Interviewer: What surface does the binder cover on its target, a DUF2794 domain-containing protein from Alphaproteobacteria?

The target sequence is: MSQVSNPKKSRRPLYFTRSELGLILAAYSARVAAGEWRDYALDHLTGSAAFSIFRHTHETPVYVIEKQQRHHKERPQFILRDNKRVLCKATMVQDVINHFDKLPRLISG

The starting design, a 75-residue minibinder, is: NNGKVTGVSLSALIKPDPMIIIIDQEIDGEIYTTIFIAKNIPDLKRNLSETDDEDIQEALEYIILVAEIMEELNQ

Computed backbone of the complex, before any changes:
């Protein structure tokens, strides 16, 4: 039987770590140099973080890398998705980024 | 969560458009939004130095880290 005081909980956003950012941004930067992508957005909310990739300003993202943690004691999960479906789920951001290399390379035109 | 940051967003558009930073804080169930607009890292650092709120400072420091990583990668 537990006694529970009800202190105010911290509602801090979930962040990508420095290591995770380095990997995500390096993969993104290589594709920007190839002329495939133009803009990005980062969003950090309670329980989730998202890196959104845009081909053109004012459009929906072409890809999103998400970090999700439903409970602070669980390991975070990384998800790669497009506007249709989940493409990859992994416990390591490196595995999501490795999946990036398998994405179709389209010459914009 | 009185004054705790609950959301941090960065939109990094192609130049000449500036970076847009949106920081949400929750006070007694209500969300208060602070917006920063910065052309470059010096602008971000000036915004940081002009902010007294420790929770907003932490969010800006994270955004500066992101911007510094991107600048290094683009060299």

Designer: It covers an exposed strand, a neighbouring helix and a loop. The binder's first strand pairs with the target's around Y40 to H44, while its second helix lies against target Y15, R18, L21 and L25. All structures and binding effects here are computed, not measured in a laboratory.

Interviewer: If E26D/V66D were the only difference from the starting design, would binding stay the same?

Designer: No, it is predicted to fall sharply, and no reliable bound arrangement emerges. Binder E26, in the second strand, originally forms a salt bridge with target R11, and V66, in the second helix, rests against target L21 and L42. Burying a charge among leucines is probably costly, though shortening E26 may contribute.

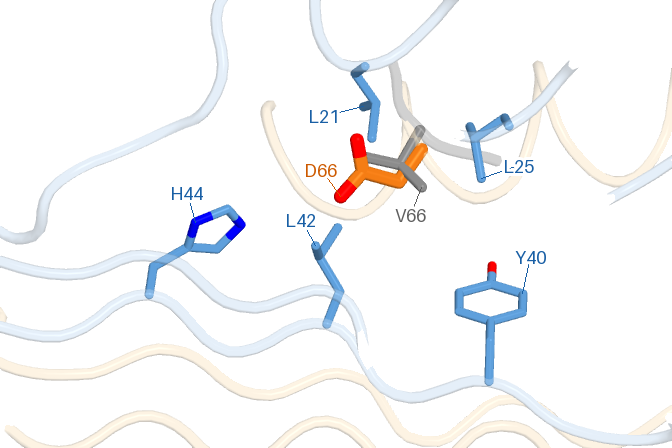
V66D near target L21, L25, Y40, L42 and H44, with the old side chain gray, the new one orange and target residues blue. Throughout, dashed lines are the polar contacts of just the one model drawn; the description keeps to bonds found in a majority of the models.

Interviewer: Does L10N/L13Y, in the first strand, favour binding or disfavour it?

Designer: The prediction disfavours it. Binder L10 lies against target Y40 and L42, whereas N10 hydrogen-bonds to Y15 and H44 as the strand slides. Binder Y13 keeps contact with target D39, hydrogen-bonds to it and reaches F54. These gains may not repay the lost hydrophobic packing.

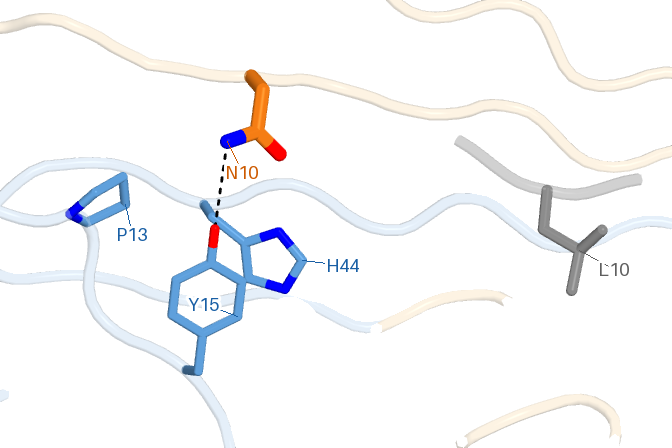
L10N with target P13, Y15 and H44, the old binder overlaid on the new pose.

Interviewer: Is the Y62M mutant a stronger binder or a weaker one?

Designer: A much weaker one, by prediction. In the second helix, binder Y62 nestles against target Y15, L21 and H44, hydrogen-bonding to H44 and the F16 backbone. Methionine keeps only the Y15 and L21 contacts, suggesting that a greasy chain cannot replace the ring and hydroxyl.

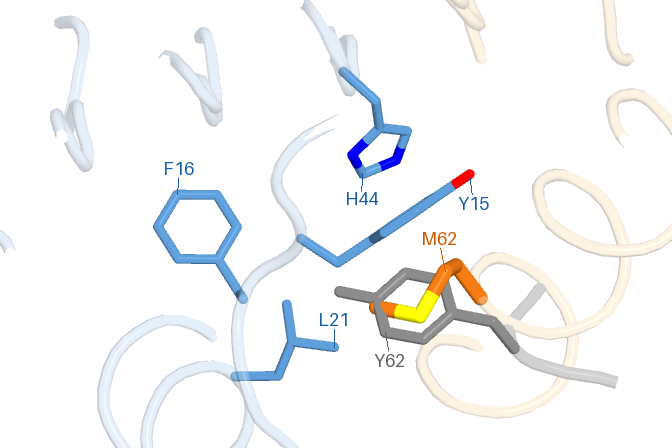
Y62M with target Y15, F16, L21 and H44.

Interviewer: Does binding go down after S9A?

Designer: No, it is expected to stay level. Binder S9, in the first strand, hydrogen-bonds to target D43, while alanine only grazes L42 and D43. That bond seems dispensable, perhaps because water can replace it.

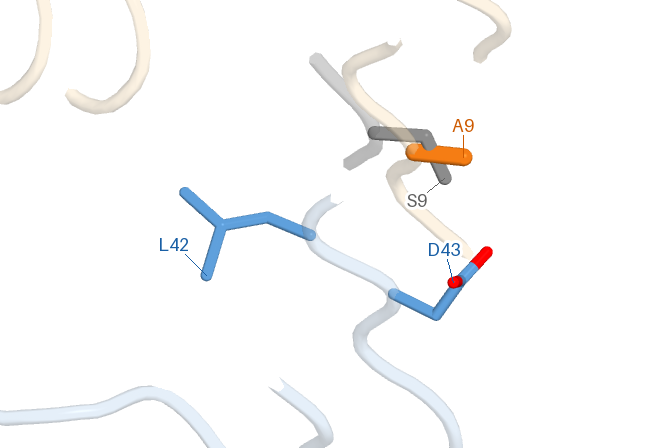
S9A with target L42 and D43.

Interviewer: Is V8S/S9D predicted to bind more strongly?

Designer: No, it appears comparable. Binder position 8 gives up target Y15 and its hydrogen bonds with H44, and position 9 moves from D43 to L45. The strand settles in a new alignment, with binder L10 pairing with H44, which may compensate.

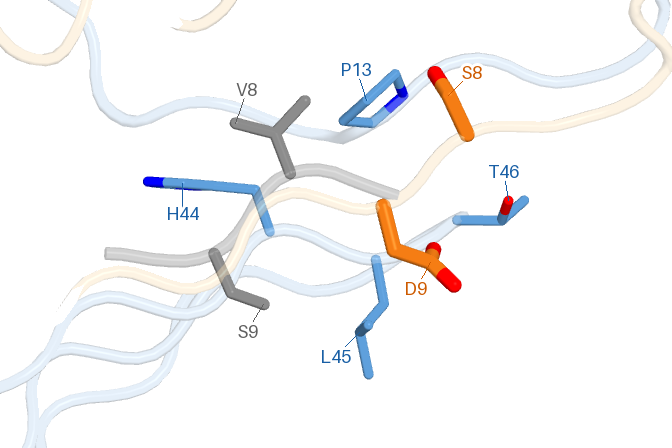
V8S/S9D with target P13, H44, L45 and T46, the old binder overlaid on the new pose.

Interviewer: Is L10I/Y62L harmful or helpful to the complex?

Designer: Very harmful, in the model. Binder I10 keeps the backbone bond to target L42 but loses the packing against Y40 and L42. Binder L62 touches L42 and H44 without tyrosine's hydrogen bonds. Given Y62M, I suspect position 62, although both changes remove contacts.

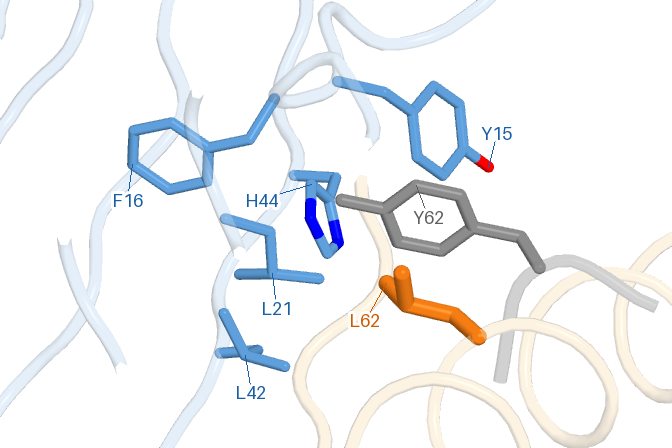
Y62L with target Y15, F16, L21, L42 and H44.

Interviewer: With V5M/L65Y, would binding remain the same?

Designer: No, the computed binding decreases. Binder residue 5, in a loop, moves from target P13 to R11. In the second helix, Y65 keeps leucine's contact with target R18, hydrogen-bonds to it and reaches L21. The binder also repositions, taking V8 away from Y15 and H44, so the cause is unclear.

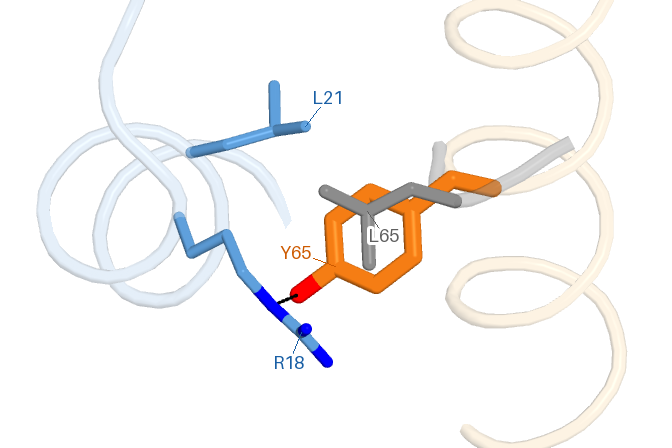
L65Y with target R18 and L21.

Interviewer: Does A12M/L65I favour binding?

Designer: It is predicted to disfavour it. Binder I65 touches target R18, as leucine does. In the first strand, M12 still touches target Y40 but loses alanine's backbone hydrogen bond to it. The larger side chain may disturb strand pairing, though neither change appears alone.

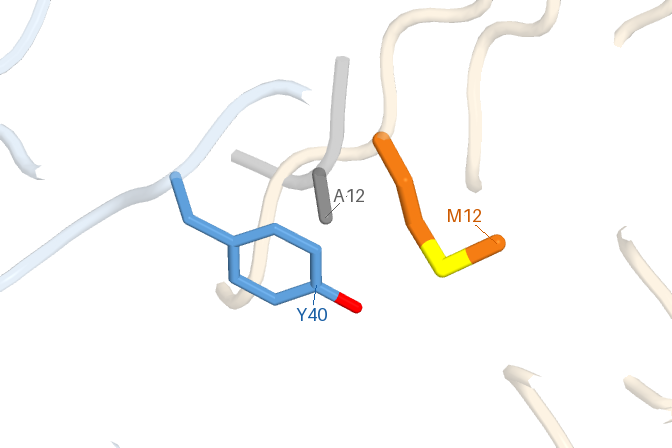
A12M with target Y40.

Interviewer: Which describes Y62E better, stronger or weaker?

Designer: Far weaker, as modelled. Glutamate still hydrogen-bonds to target H44 and touches Y15, but it trades L21 for L42 and loses the F16 bond as the binder moves. Bonding to H44 seems insufficient, and a charge probably suits this partly hydrophobic site poorly.

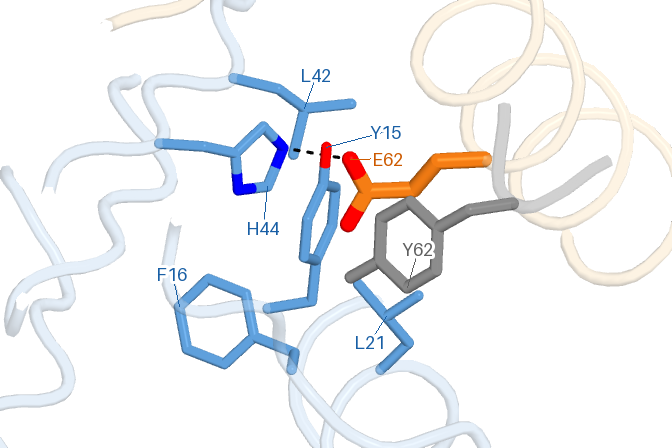
Y62E with target Y15, F16, L21, L42 and H44.

Interviewer: And after L10F, does binding drop?

Designer: Yes, the predicted binding drops. Phenylalanine retains leucine's contacts with target Y40 and L42, backbone bond included, and binder S11 now touches target A41. The contacts don't explain the loss, though the rigid ring may fit less comfortably.

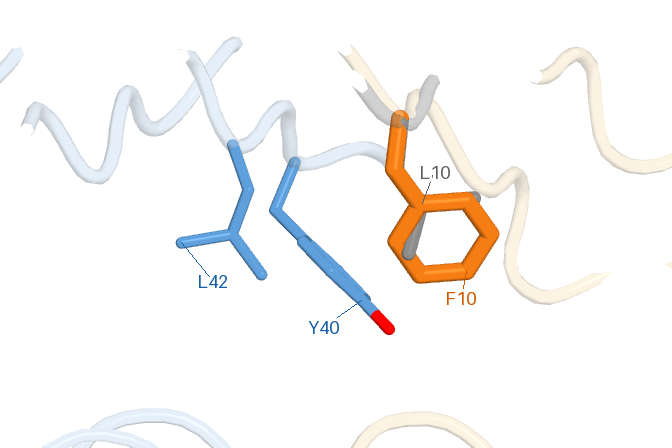
L10F with target Y40 and L42.

Interviewer: Is L65T expected to bind more strongly?

Designer: No, it looks comparable. The smaller threonine only brushes target R18, where leucine makes firm contact, and binder Y62 loses its bond to the target F16 backbone. Neither interaction seems essential.

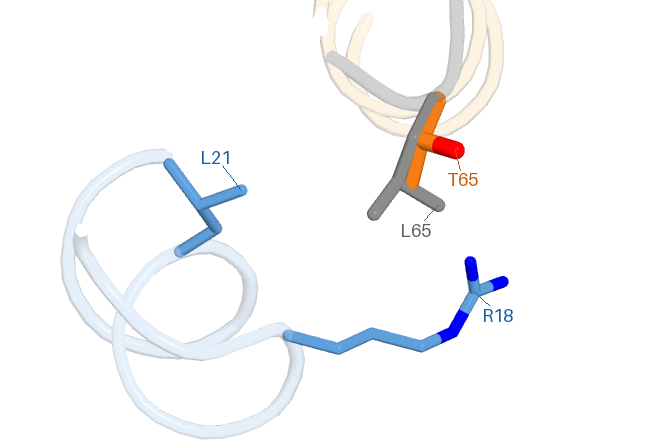
L65T with target R18 and L21.

Interviewer: Does V5I help the complex or harm it?

Designer: Neither; the prediction is roughly neutral. Valine and isoleucine both lean on target P13 from the binder's loop, and the extra carbon finds no new partner.

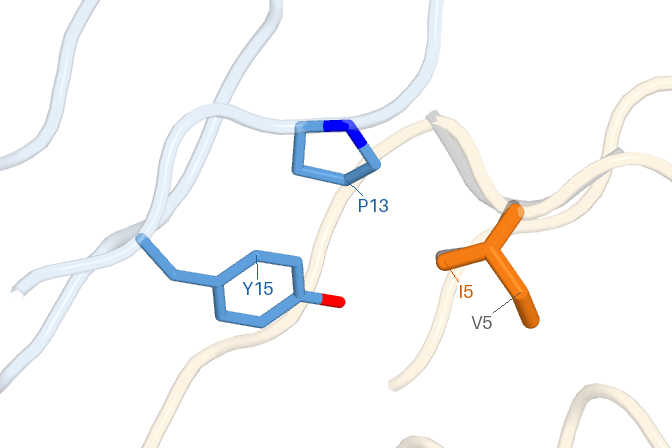
V5I with target P13 and Y15.

Interviewer: If Y62Q/L73Q were the only difference, would binding hold steady?

Designer: No, it is predicted to decrease greatly. The binder shifts, and Q62 touches target Y15 and H44 without tyrosine's hydrogen bonds or L21 contact. Late in the second helix, L73 covers target L25, A26 and S29; glutamine keeps A26 and hydrogen-bonds to the G22 and A26 backbones. Losing the tyrosine could explain the result, leaving L73Q's share unknown.

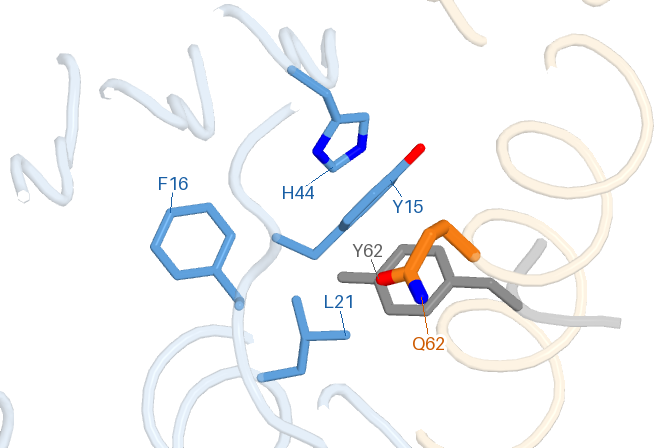
Y62Q with target Y15, F16, L21 and H44.

Interviewer: Does D24N, in the second strand, favour binding or disfavour it?

Designer: It is predicted to favour it, and this mutant becomes the current lead. Neither side chain makes lasting contact with the target, so the effect is presumably indirect, perhaps through removing a charge. The first strand realigns: binder V8 moves to target P13, and L10 pairs with H44. Similar slides occur in weaker mutants, so that alone doesn't explain the gain.

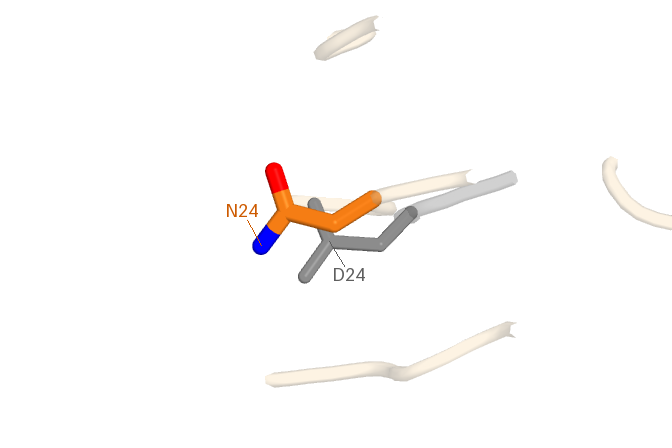
D24N, with no target residue close enough to draw.

Interviewer: Is G7E/P18E a stronger binder than the current lead, or a weaker one?

Designer: Stronger, by prediction, so both changes join D24N in the current lead. In the first strand, G7 hardly reaches target R11, whereas E7 lies along it, forms a salt bridge and hydrogen-bonds to target T46. Binder position 18, in the second strand, has no steady target partner before or after. The new charge pairing plausibly helps, despite binder D55 losing its salt bridge to target R12, but P18E may contribute too.

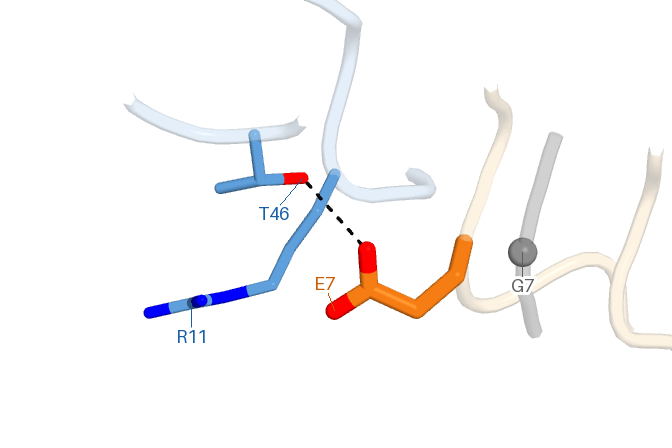
G7E with target R11 and T46.

Interviewer: Does binding go down with I14L?

Designer: No, the modelled binding stays level. In the realigned first strand, binder I14 pairs with the target Y40 backbone and rests against that residue. Leucine does the same and also reaches L42, so either hydrophobic shape seems to serve.

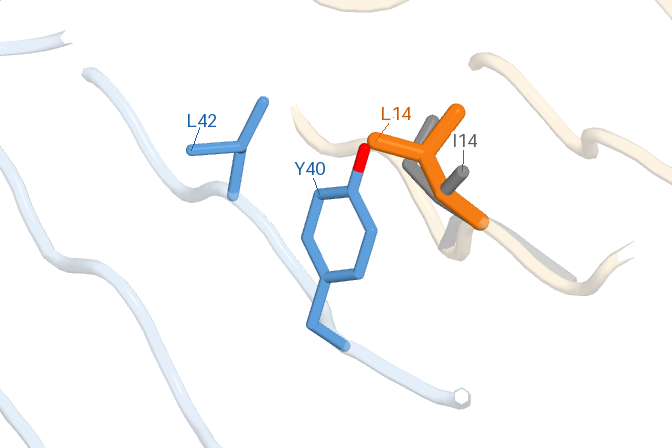
I14L with target Y40 and L42.

Interviewer: Is L65Y, on its own, predicted to strengthen the current lead's binding?

Designer: No, it appears comparable. Leucine and tyrosine both contact target R18 and L21 here, while binder I69 loses touch with L21. This hints that V5M contributes to the earlier loss with V5M/L65Y, but the background differs.

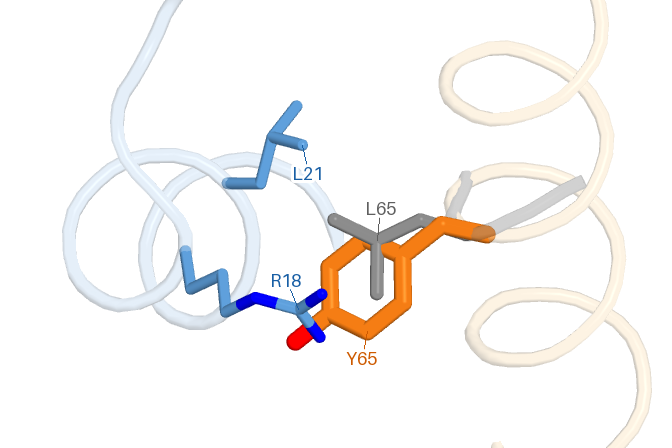
L65Y with target R18 and L21.

Interviewer: Is V8L harmful or helpful?

Designer: Roughly neutral, as computed. Both residues pair with the target R11 backbone and sit against P13. Main-chain bonding needs no particular side chain, and the added bulk brings no new contact.

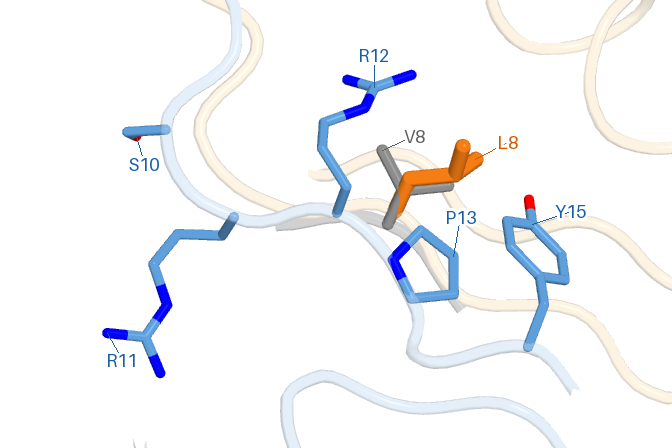
V8L with target S10, R11, R12, P13 and Y15.

Interviewer: With N74H as the only difference, would binding remain the same?

Designer: Yes, it is expected to. At the end of the binder's second helix, asparagine and histidine both merely skim target S29, so little seems at stake.

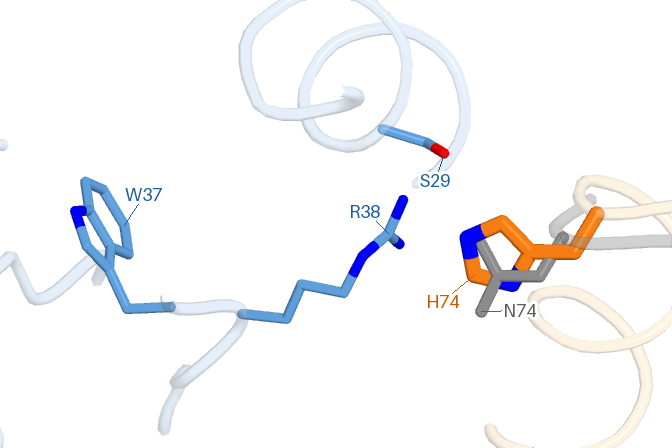
N74H with target S29, W37 and R38.

Interviewer: Which design comes out best overall?

Designer: The one carrying G7E/P18E/D24N. It has a confidently modelled interface and is predicted to bind far better than the starting design.

Its sequence is: NNGKVTEVSLSALIKPDEMIIIINQEIDGEIYTTIFIAKNIPDLKRNLSETDDEDIQEALEYIILVAEIMEELNQ

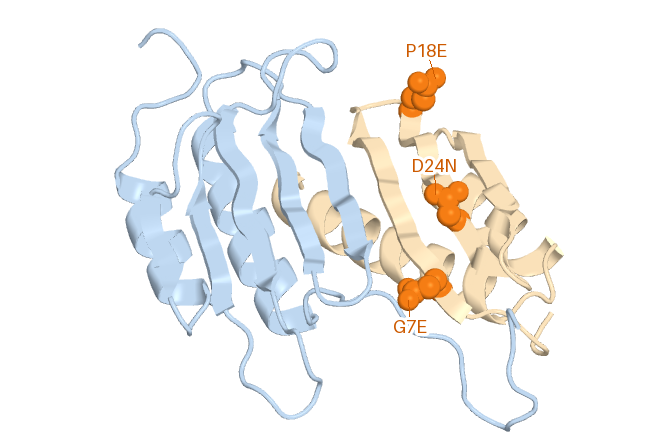
The final complex, with the target pale blue, the binder pale orange and the side chains that differ from the start as orange spheres.

Interviewer: So what does this target want from a binder?

Designer: The predictions favour a paired strand beside a largely hydrophobic helix face. Binder positions 8, 10, 12 and 14 make backbone bonds with target R11, H44, L42 and Y40, respectively. They favour keeping leucine at 10 and probably alanine at 12, though that evidence comes from the earlier alignment. Valine or leucine suits 8, and isoleucine or leucine suits 14.

On the helix, the clearest preference is tyrosine at 62, against target Y15, L21 and H44. Binder V66, I69, M70 and L73 cover the hydrophobic patch around target L21 and L25, although none is varied alone. Acidic side chains match the target's basic loop, with binder E7 meeting R11 and E58 meeting R12. Away from the interface, asparagine is preferred to aspartate at 24, and E18 accompanies E7. Positions 9, 65 and 74 tolerate some variation.

The predictions argue against replacing Y62, putting phenylalanine at 10 and, less certainly, burying a charge at 66. They also caution against judging by added contacts, which appear in weaker and unchanged mutants as well as stronger ones.